Substitutions in a minibinder against the phosphocarrier protein HPr

The target was the phosphocarrier protein HPr from Microbacteriaceae.

Target sequence: MTRASQTVVVVNPSGLHARPATELSRLAGSLESSVQIAARGRSVNGASVLGVMSLGIGRGDEIEVTCDGPTADIDLDTLITAVESGLGESLS

Starting binder sequence: DNFDEFLDEILRPFKKLRRYYESEDIDIEEAERVYNEIEDMIEEGLKESEDDEDKEILKMIKKEAKRFFKKIKERHQ

Predicted starting complex, target first:
């Protein structure tokens, strides 16, 4: 399997603002797969901090994460888990 | 947060660069001017920042902006 995709809801109180967007992009850039993040009819390179921020994702918004590569399933799970955990931010 | 606000300020010229990339009719001189504005803002942030993580984020964004401007030039040559 070389491509995997899943939607996930962003839980960060201020959405994918600068710091969680950076953490998502740093993680995506560290993975074997190429990563796309889609929302609002647009798709951006997940390893692009400014690209991810430009999507304008707020709390409760859904994004689609797509991984393409030999380890796509594992990489997708890593990203989904990170998003669900708040990307290093305190959740409440 | 002051750092979040600072990065939001960079997002505006970055969105302008993206529009140039997506456009068939691009003013390369204007695109370079916008890119240089982004570079200047990043360098000021690096100079003022006392947080190592914030500096690493700025360095990451600096590389990203440079690669994106290179893509703009390649697409329109």
């Amino acid at each position: 399997m070389t491509r995997a995709s899943q939607t996930v809801v962003v839980v960060n109180p201020s959405g994918l603002h600068a710091r969680p967007a950076t953490e998502l992009s740093r993680l995506a850039g560290s993975l074997e797969s190429s990563v796309q993040i889609a929302a609002r009819g647009r798709s951006v390179n997940g390893a692009s901090v400014l690209g991810v921020m430009s999507l304008g994702i707020g709390r409760g918004d859904e994004i689609e994460v797509t991984c393409d590569g030999p380890t796509a399933d594992i990489d997708l799970d890593t990203l989904i888990t990170a998003v669900e955990s708040g990307l290093g931010e305190s959740l409440s | 947060d002051n750092f979040d606000e600072f990065l939001d300020e960079i997002l505006r010229p970055f969105k302008k660069l993206r529009r140039y990339y997506e456009s068939e009719d691009i003013d390369i001189e204007e695109a370079e001017r916008v890119y240089n504005e982004i570079e200047d803002m990043i360098e000021e942030g690096l100079k003022e920042s006392e947080d190592d993580e914030d500096k690493e984020i700025l360095k990451m964004i600096k590389k990203e902006a440079k690669r994106f401007f290179k893509k703009i030039k390649e697409r329109h040559q």

All structures and changes in binding were computational predictions, and none was checked by experiment.

Variant 1. Substitution of I to M at position 61 was predicted to weaken binding relative to the starting design, which served as the reference until a variant improved on it. In binder helix 3, I61 lay against target V49 and L50, whereas M61 retained only L50, and binder L11 lost contact with target S54. The branched isoleucine probably fitted this hydrophobic patch better.

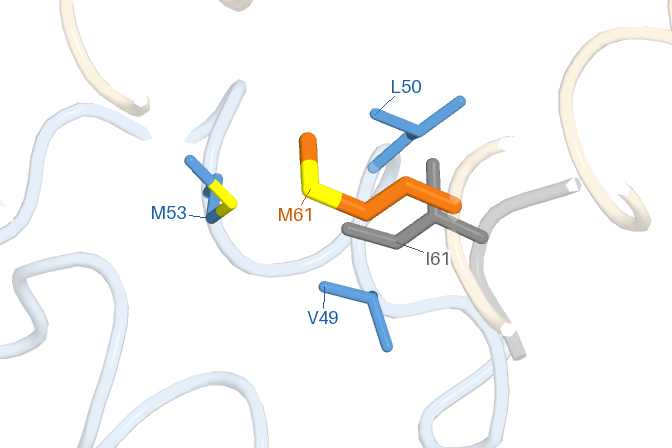
I to M at position 61, with the old side chain in gray, the new one in orange and target V49, L50 and M53 in blue. Throughout, dashed lines are the polar contacts of just the one model drawn; the text follows the consensus of the predictions, so the two can differ.

Variant 2. With M to F at position 60 and E to Y at position 64, predicted affinity fell sharply. In the reference, binder M60 touched target R26, while binder E64 hydrogen-bonded to target S48 and the backbone of V49 and L50. The variant could not be placed reliably, possibly because tyrosine could not replace the carboxylate, although F60 may have contributed.

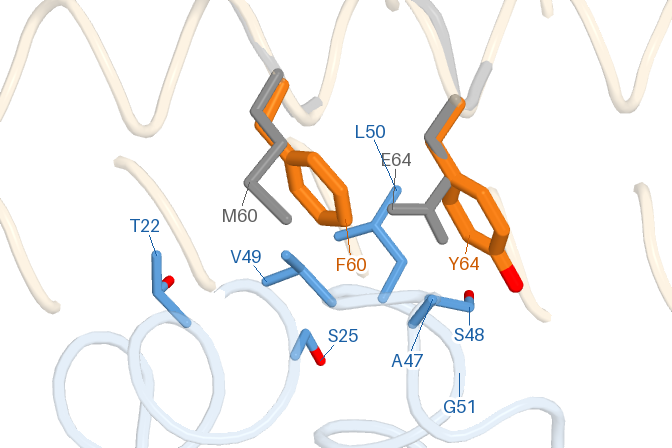
M to F at position 60 and E to Y at position 64, overlaid on the reference pose near target T22, S25 and S48 to L50.

Variant 3. Combining I to Y at position 57 with E to K at position 64 was expected to reduce affinity greatly. Binder I57 had rested against target T22, and no dependable binding mode emerged for the variant. Tyrosine may have crowded that site, and lysine could not accept hydrogen bonds from the target backbone.

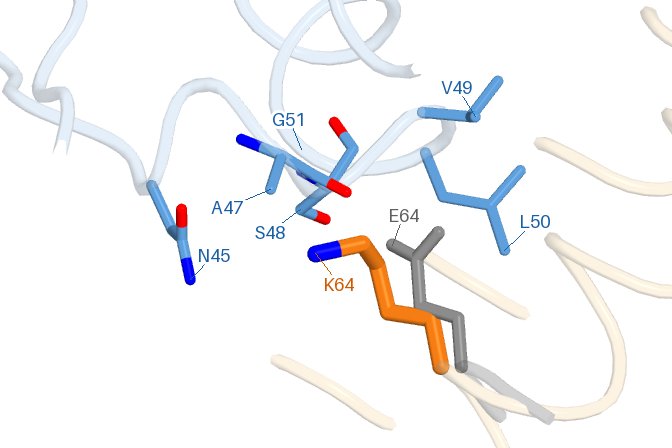
E to K at position 64, superimposed on the reference pose beside target S48, V49 and L50.

Variant 4. A single substitution, I to K at position 61, caused a large fall in predicted affinity. The binder's placement became uncertain, plausibly because a charge was costly to bury against target V49 and L50.

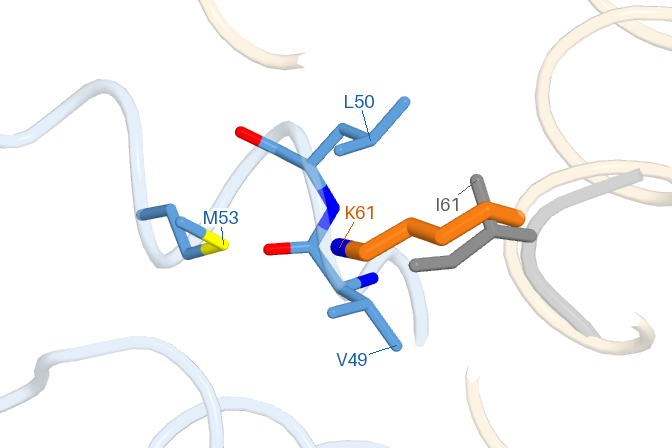
I to K at position 61, overlaid on the reference pose with target V49, L50 and M53.

Variant 5. Together, R to N at position 18 and E to K at position 64 were predicted to weaken binding severely. R18, in binder helix 1, had hydrogen-bonded to target S54 despite lying near the like-charged target R42. The complex was again poorly defined, consistent with lysine being unsuitable at position 64, though neither substitution was isolated.

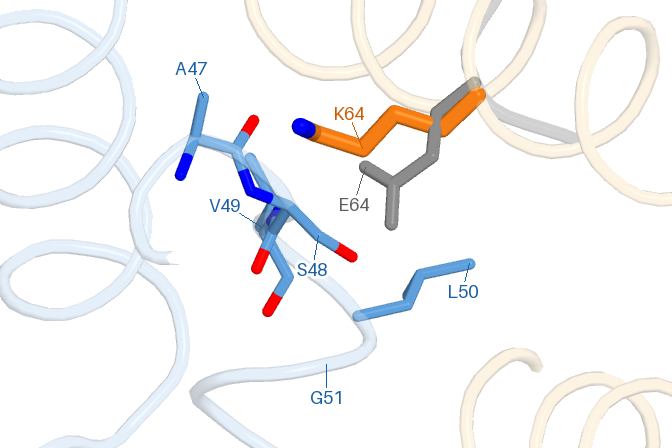
E to K at position 64, set on the reference pose next to target A47 to G51.

Variant 6. Predicted affinity fell with D to I at position 8 and I to M at position 61. Binder D8 had only grazed target M53, and the new contacts could not be assigned with confidence. M61 had been unfavorable alone and may have been responsible here.

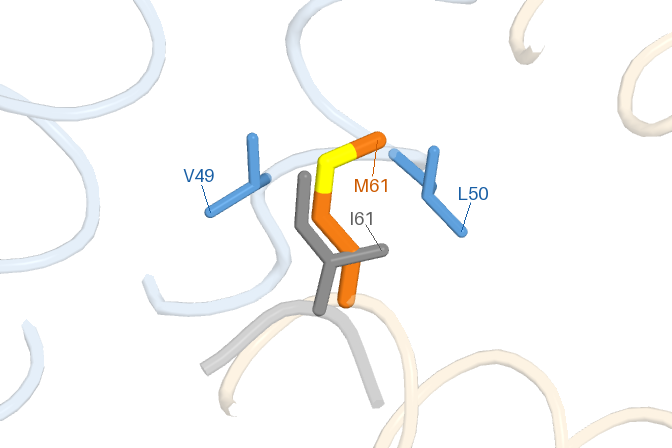
I to M at position 61, with target V49 and L50.

Variant 7. Changing L to E at position 11 was expected to reduce affinity. Binder L11 had covered target M53 and S54. The variant had no well-defined orientation, but a carboxylate was presumably a poor partner for the nonpolar methionine.

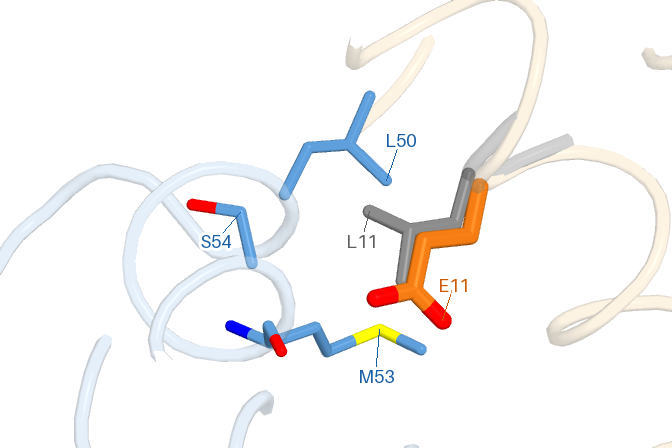
L to E at position 11, superimposed on the reference pose near target L50, M53 and S54.

Variant 8. Changing E to D at position 64 was expected to enhance affinity. Binder D64 gave up the hydrogen bond to target S48 but still touched it and kept the bonds to the backbone of target V49 and L50. Elsewhere, target R42 gained a contact with binder R18 and a salt bridge with binder E22. The shorter acid may have let the binder settle more favorably, and this variant became the reference.

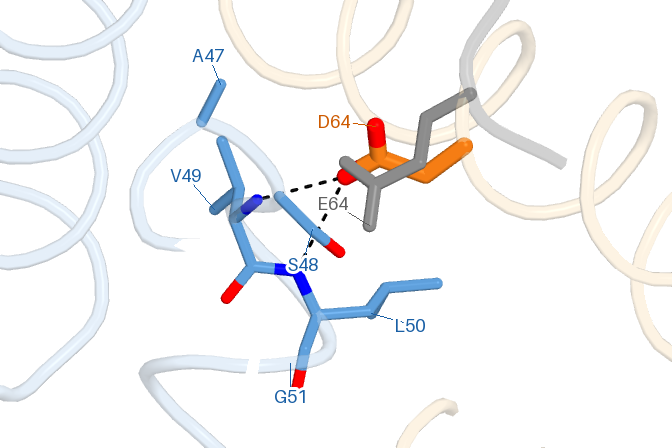
E to D at position 64, with target S48, V49 and L50.

Variant 9. With E to W at position 53 and M to Q at position 60, predicted affinity fell steeply. Binder W53 reached target T22 and R26, where E53 had made no stable contact. However, binder M60 had lain against target T22, R26 and V49, whereas Q60 only skimmed the surface. Target V49 also lost its contact with binder I61 and its hydrogen bond to binder D64. Poorer coverage of this patch was a plausible cause, although the substitutions were not separated.

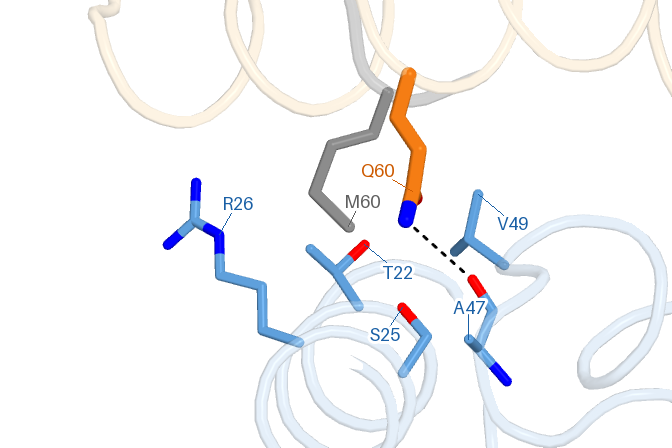
M to Q at position 60, with target T22, R26 and V49.

Variant 10. The pairing of D to H at position 1 and L to M at position 11 was predicted to weaken binding. Binder position 1 remained marginal to target R19, and M11 met target M53 and S54 as leucine had. Binder R18 no longer lay against target R42, but the contacts offered no clear explanation.

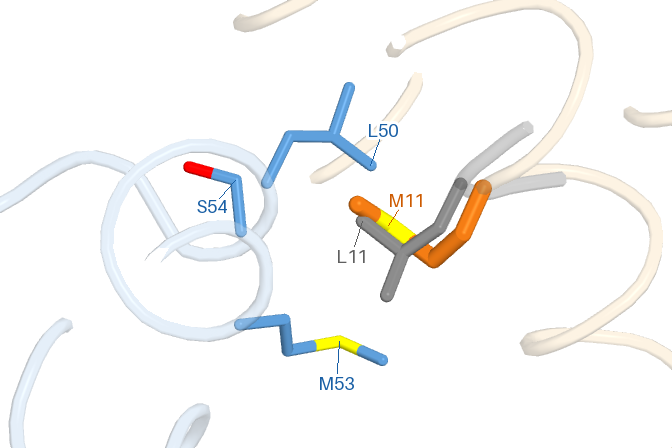
L to M at position 11, with target L50, M53 and S54.

Variant 11. Substituting L to H at position 7 and R to D at position 18 lowered predicted affinity. Binder H7 exchanged leucine's contact with target A18 for target H17 and M53. Despite its complementary charge, binder D18 scarcely reached target R42, and the salt bridge from binder E22 disappeared. New contacts of binder F3 and I57 with target R19 apparently did not compensate.

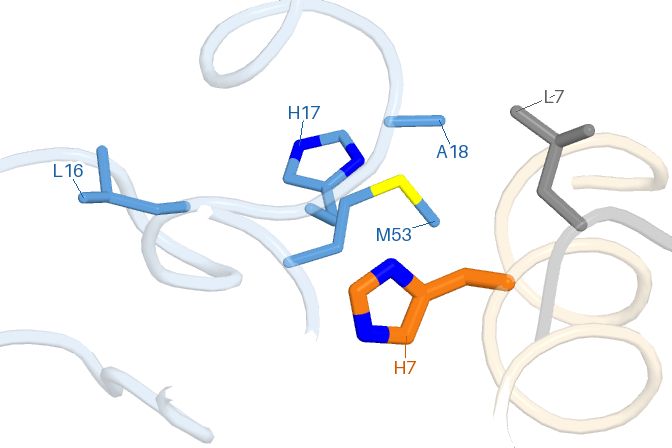
L to H at position 7, with target H17, A18 and M53.

Variant 12. With P to K at position 13 and K to R at position 15, predicted affinity rose. Binder R15 kept the contact with target S54 and added a hydrogen bond to its backbone. Position 13 had no lasting target contact in either form, but removing proline may have stabilized helix 1. Either could have helped, and both were carried into the new reference.

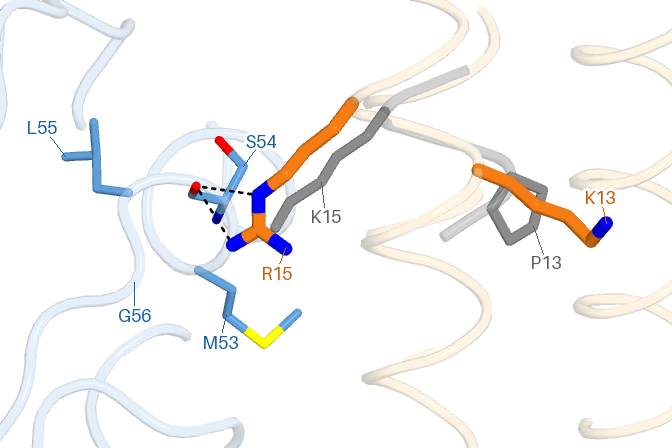
P to K at position 13 and K to R at position 15, with target M53 to G56.

Variant 13. On its own, R to A at position 18 was predicted to weaken binding greatly. Alanine lost the hydrogen bond to target S54 and the contact with target R42. Salt bridges from binder E22 to target R42 and binder E53 to target R19 also vanished, although binder D1 gained one with R19. The arginine's reach and hydrogen bonding apparently outweighed any charge repulsion.

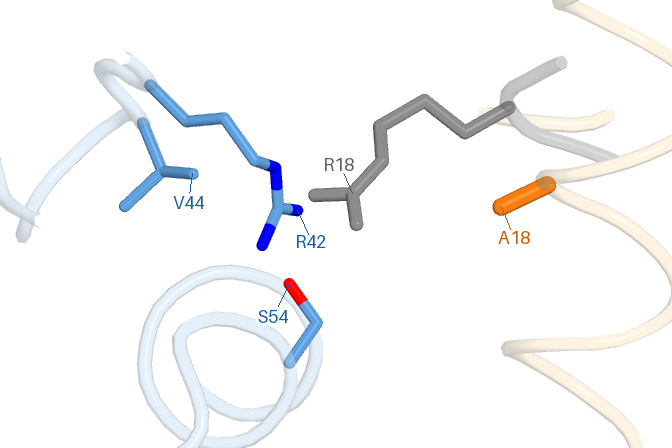
R to A at position 18, with target R42, V44 and S54.

Variant 14. Introducing L to M at position 11 and D to Y at position 54 was expected to reduce affinity. Binder M11 added a contact with target L50, while Y54 replaced a salt bridge to target R19 with a hydrogen bond. Losing the charge pair may have mattered, but M11 had also appeared in the unfavorable variant 10.

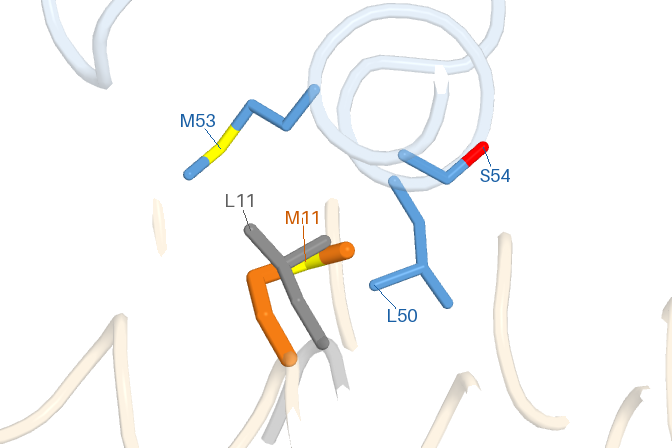
L to M at position 11, beside target L50, M53 and S54.

Variant 15. After substitution of L to Y at position 7 and D to E at position 64, predicted affinity fell. Binder Y7 kept target A18 but lost target M53. Binder E64 regained its hydrogen bond to target S48, yet binder F14 and R18 lost interactions with target S54, and R18 stopped resting on target R42. This agreed with the preference for aspartate in variant 8, though tyrosine may have added to the loss.

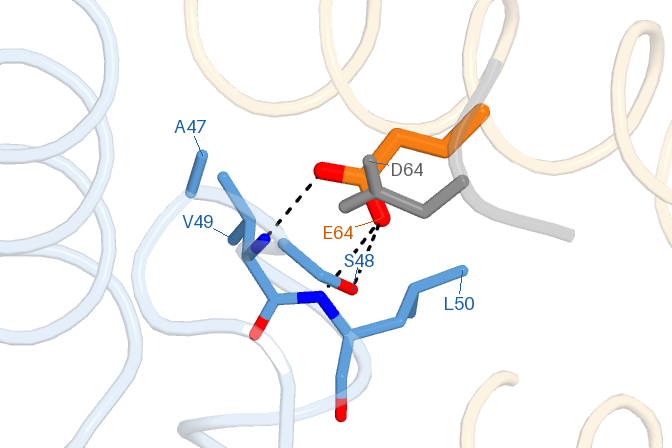
D to E at position 64, with target S48, V49 and L50.

Variant 16. The combination of R to I at position 18 and E to W at position 53 was predicted to weaken binding. Binder I18 only brushed target R42 and S54, and W53 leaned on target R19 where E53 had formed a salt bridge. Each substitution removed a polar interaction that nonpolar contact may not have replaced.

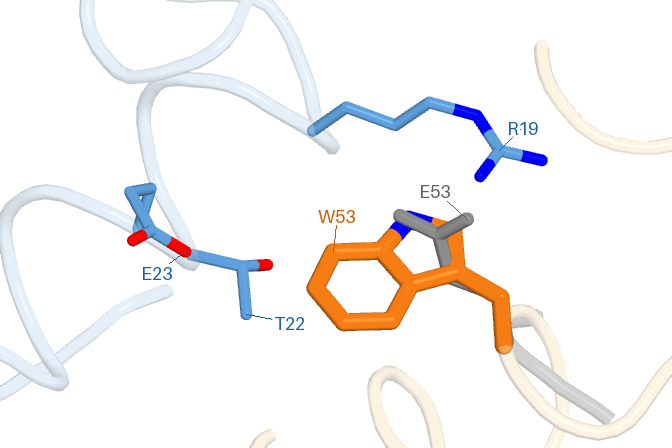
E to W at position 53, with target R19, T22 and E23.

Variant 17. With I to A at position 10 and E to D at position 53, predicted affinity dropped sharply. Binder position 10 stayed at the fringe of target L50, D53 lost the salt bridge to target R19, and binder I61 lost target V49. The shorter acid may have lacked reach, or alanine may have loosened the binder's own packing.

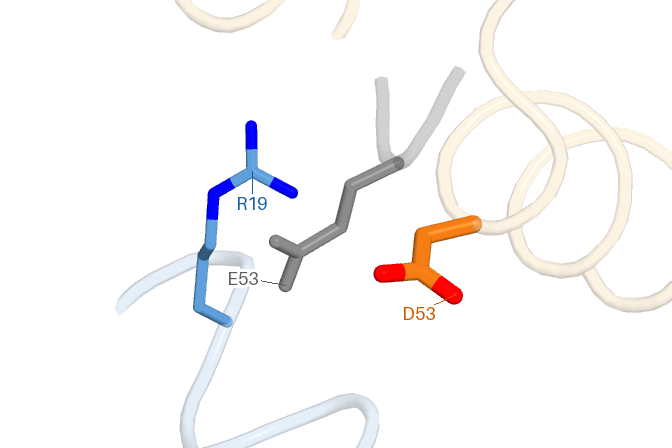
E to D at position 53, with target R19.

Variant 18. Substitution of E to D at position 56 left predicted affinity essentially unchanged, and the reference was retained. Both acids made only glancing contact with target R26. Binder E53 switched its salt bridge from target R19 to R26, suggesting that either partner could serve.

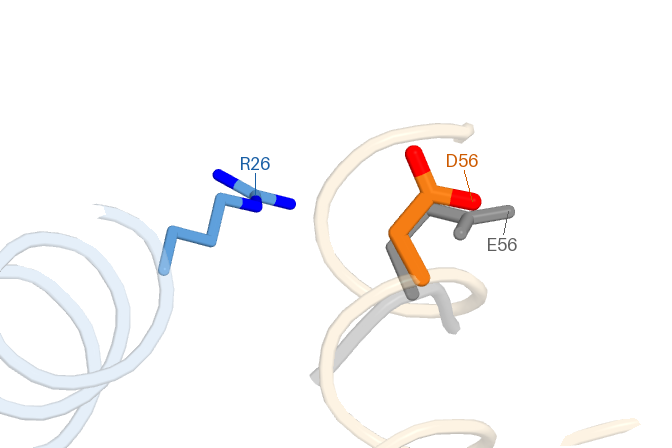
E to D at position 56, with target R26.

Variant 19. Together, L to I at position 11 and M to L at position 60 were predicted to strengthen binding, and both were kept. Binder I11 retained target M53 but not S54, and L60 retained target V49 but not T22 or R26. Binder E53 lost its salt bridge to target R19. However, binder F3 gained contact with target A18, while binder D4 settled against target H17 and hydrogen-bonded to the A18 backbone. The benefit may have come from better seating of helix 1 and could not be assigned to either substitution.

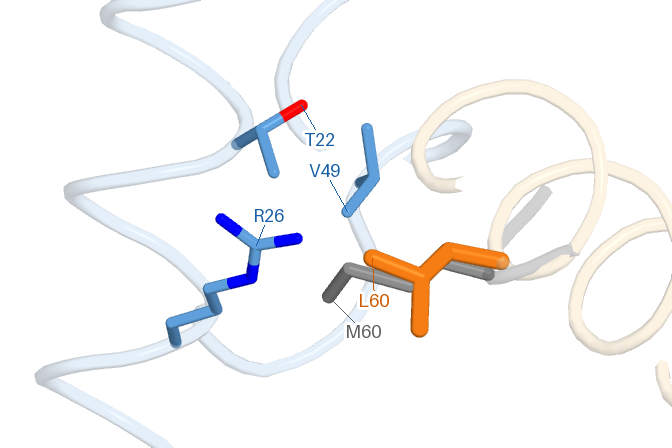
M to L at position 60, with target T22, R26 and V49.

Variant 19 was the best design overall, with a confidently modelled interface and much higher predicted affinity than the start. It carried L to I at position 11, P to K at position 13, K to R at position 15, M to L at position 60 and E to D at position 64.

Final binder sequence: DNFDEFLDEIIRKFRKLRRYYESEDIDIEEAERVYNEIEDMIEEGLKESEDDEDKEILKLIKKDAKRFFKKIKERHQ

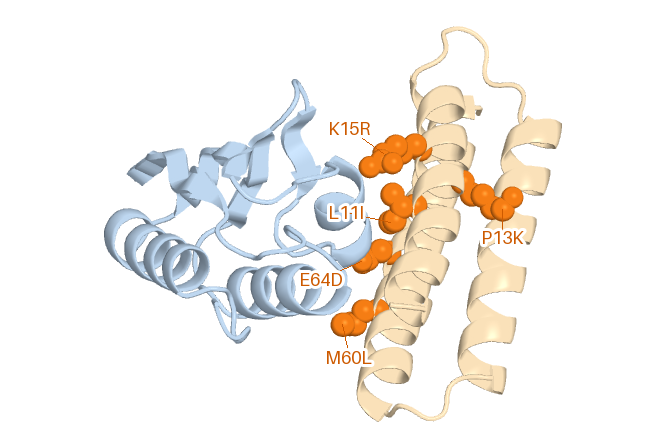
The final complex, with the target in pale blue, the binder in pale orange and side chains that differ from the start as orange spheres.

The predictions favored a hydrophobic center over target V49, L50 and M53, supplied by branched aliphatic residues at binder positions 7, 11, 60 and 61, together with F14. Binder F3 and I57 extended this surface to target A18, and I57 also reached T22. Position 64 favored an acid, preferably aspartate, that hydrogen-bonded to the backbone of target V49 and L50.

Around this center, the favored design had arginines at positions 15 and 18 bonded to target S54, and D4 bonded to target H17 and A18. Binder acids paired with target arginines: E22 with R42, D51 and D54 with R19, and E53 with R26. Single substitutions argued against glutamate at position 11, methionine or lysine at 61, and truncation of binder R18, despite its like-charged neighbor. Paired substitutions argued less directly against lysine or tyrosine at 64, glutamine or phenylalanine at 60, histidine or tyrosine at 7, and replacement of binder E53 or D54.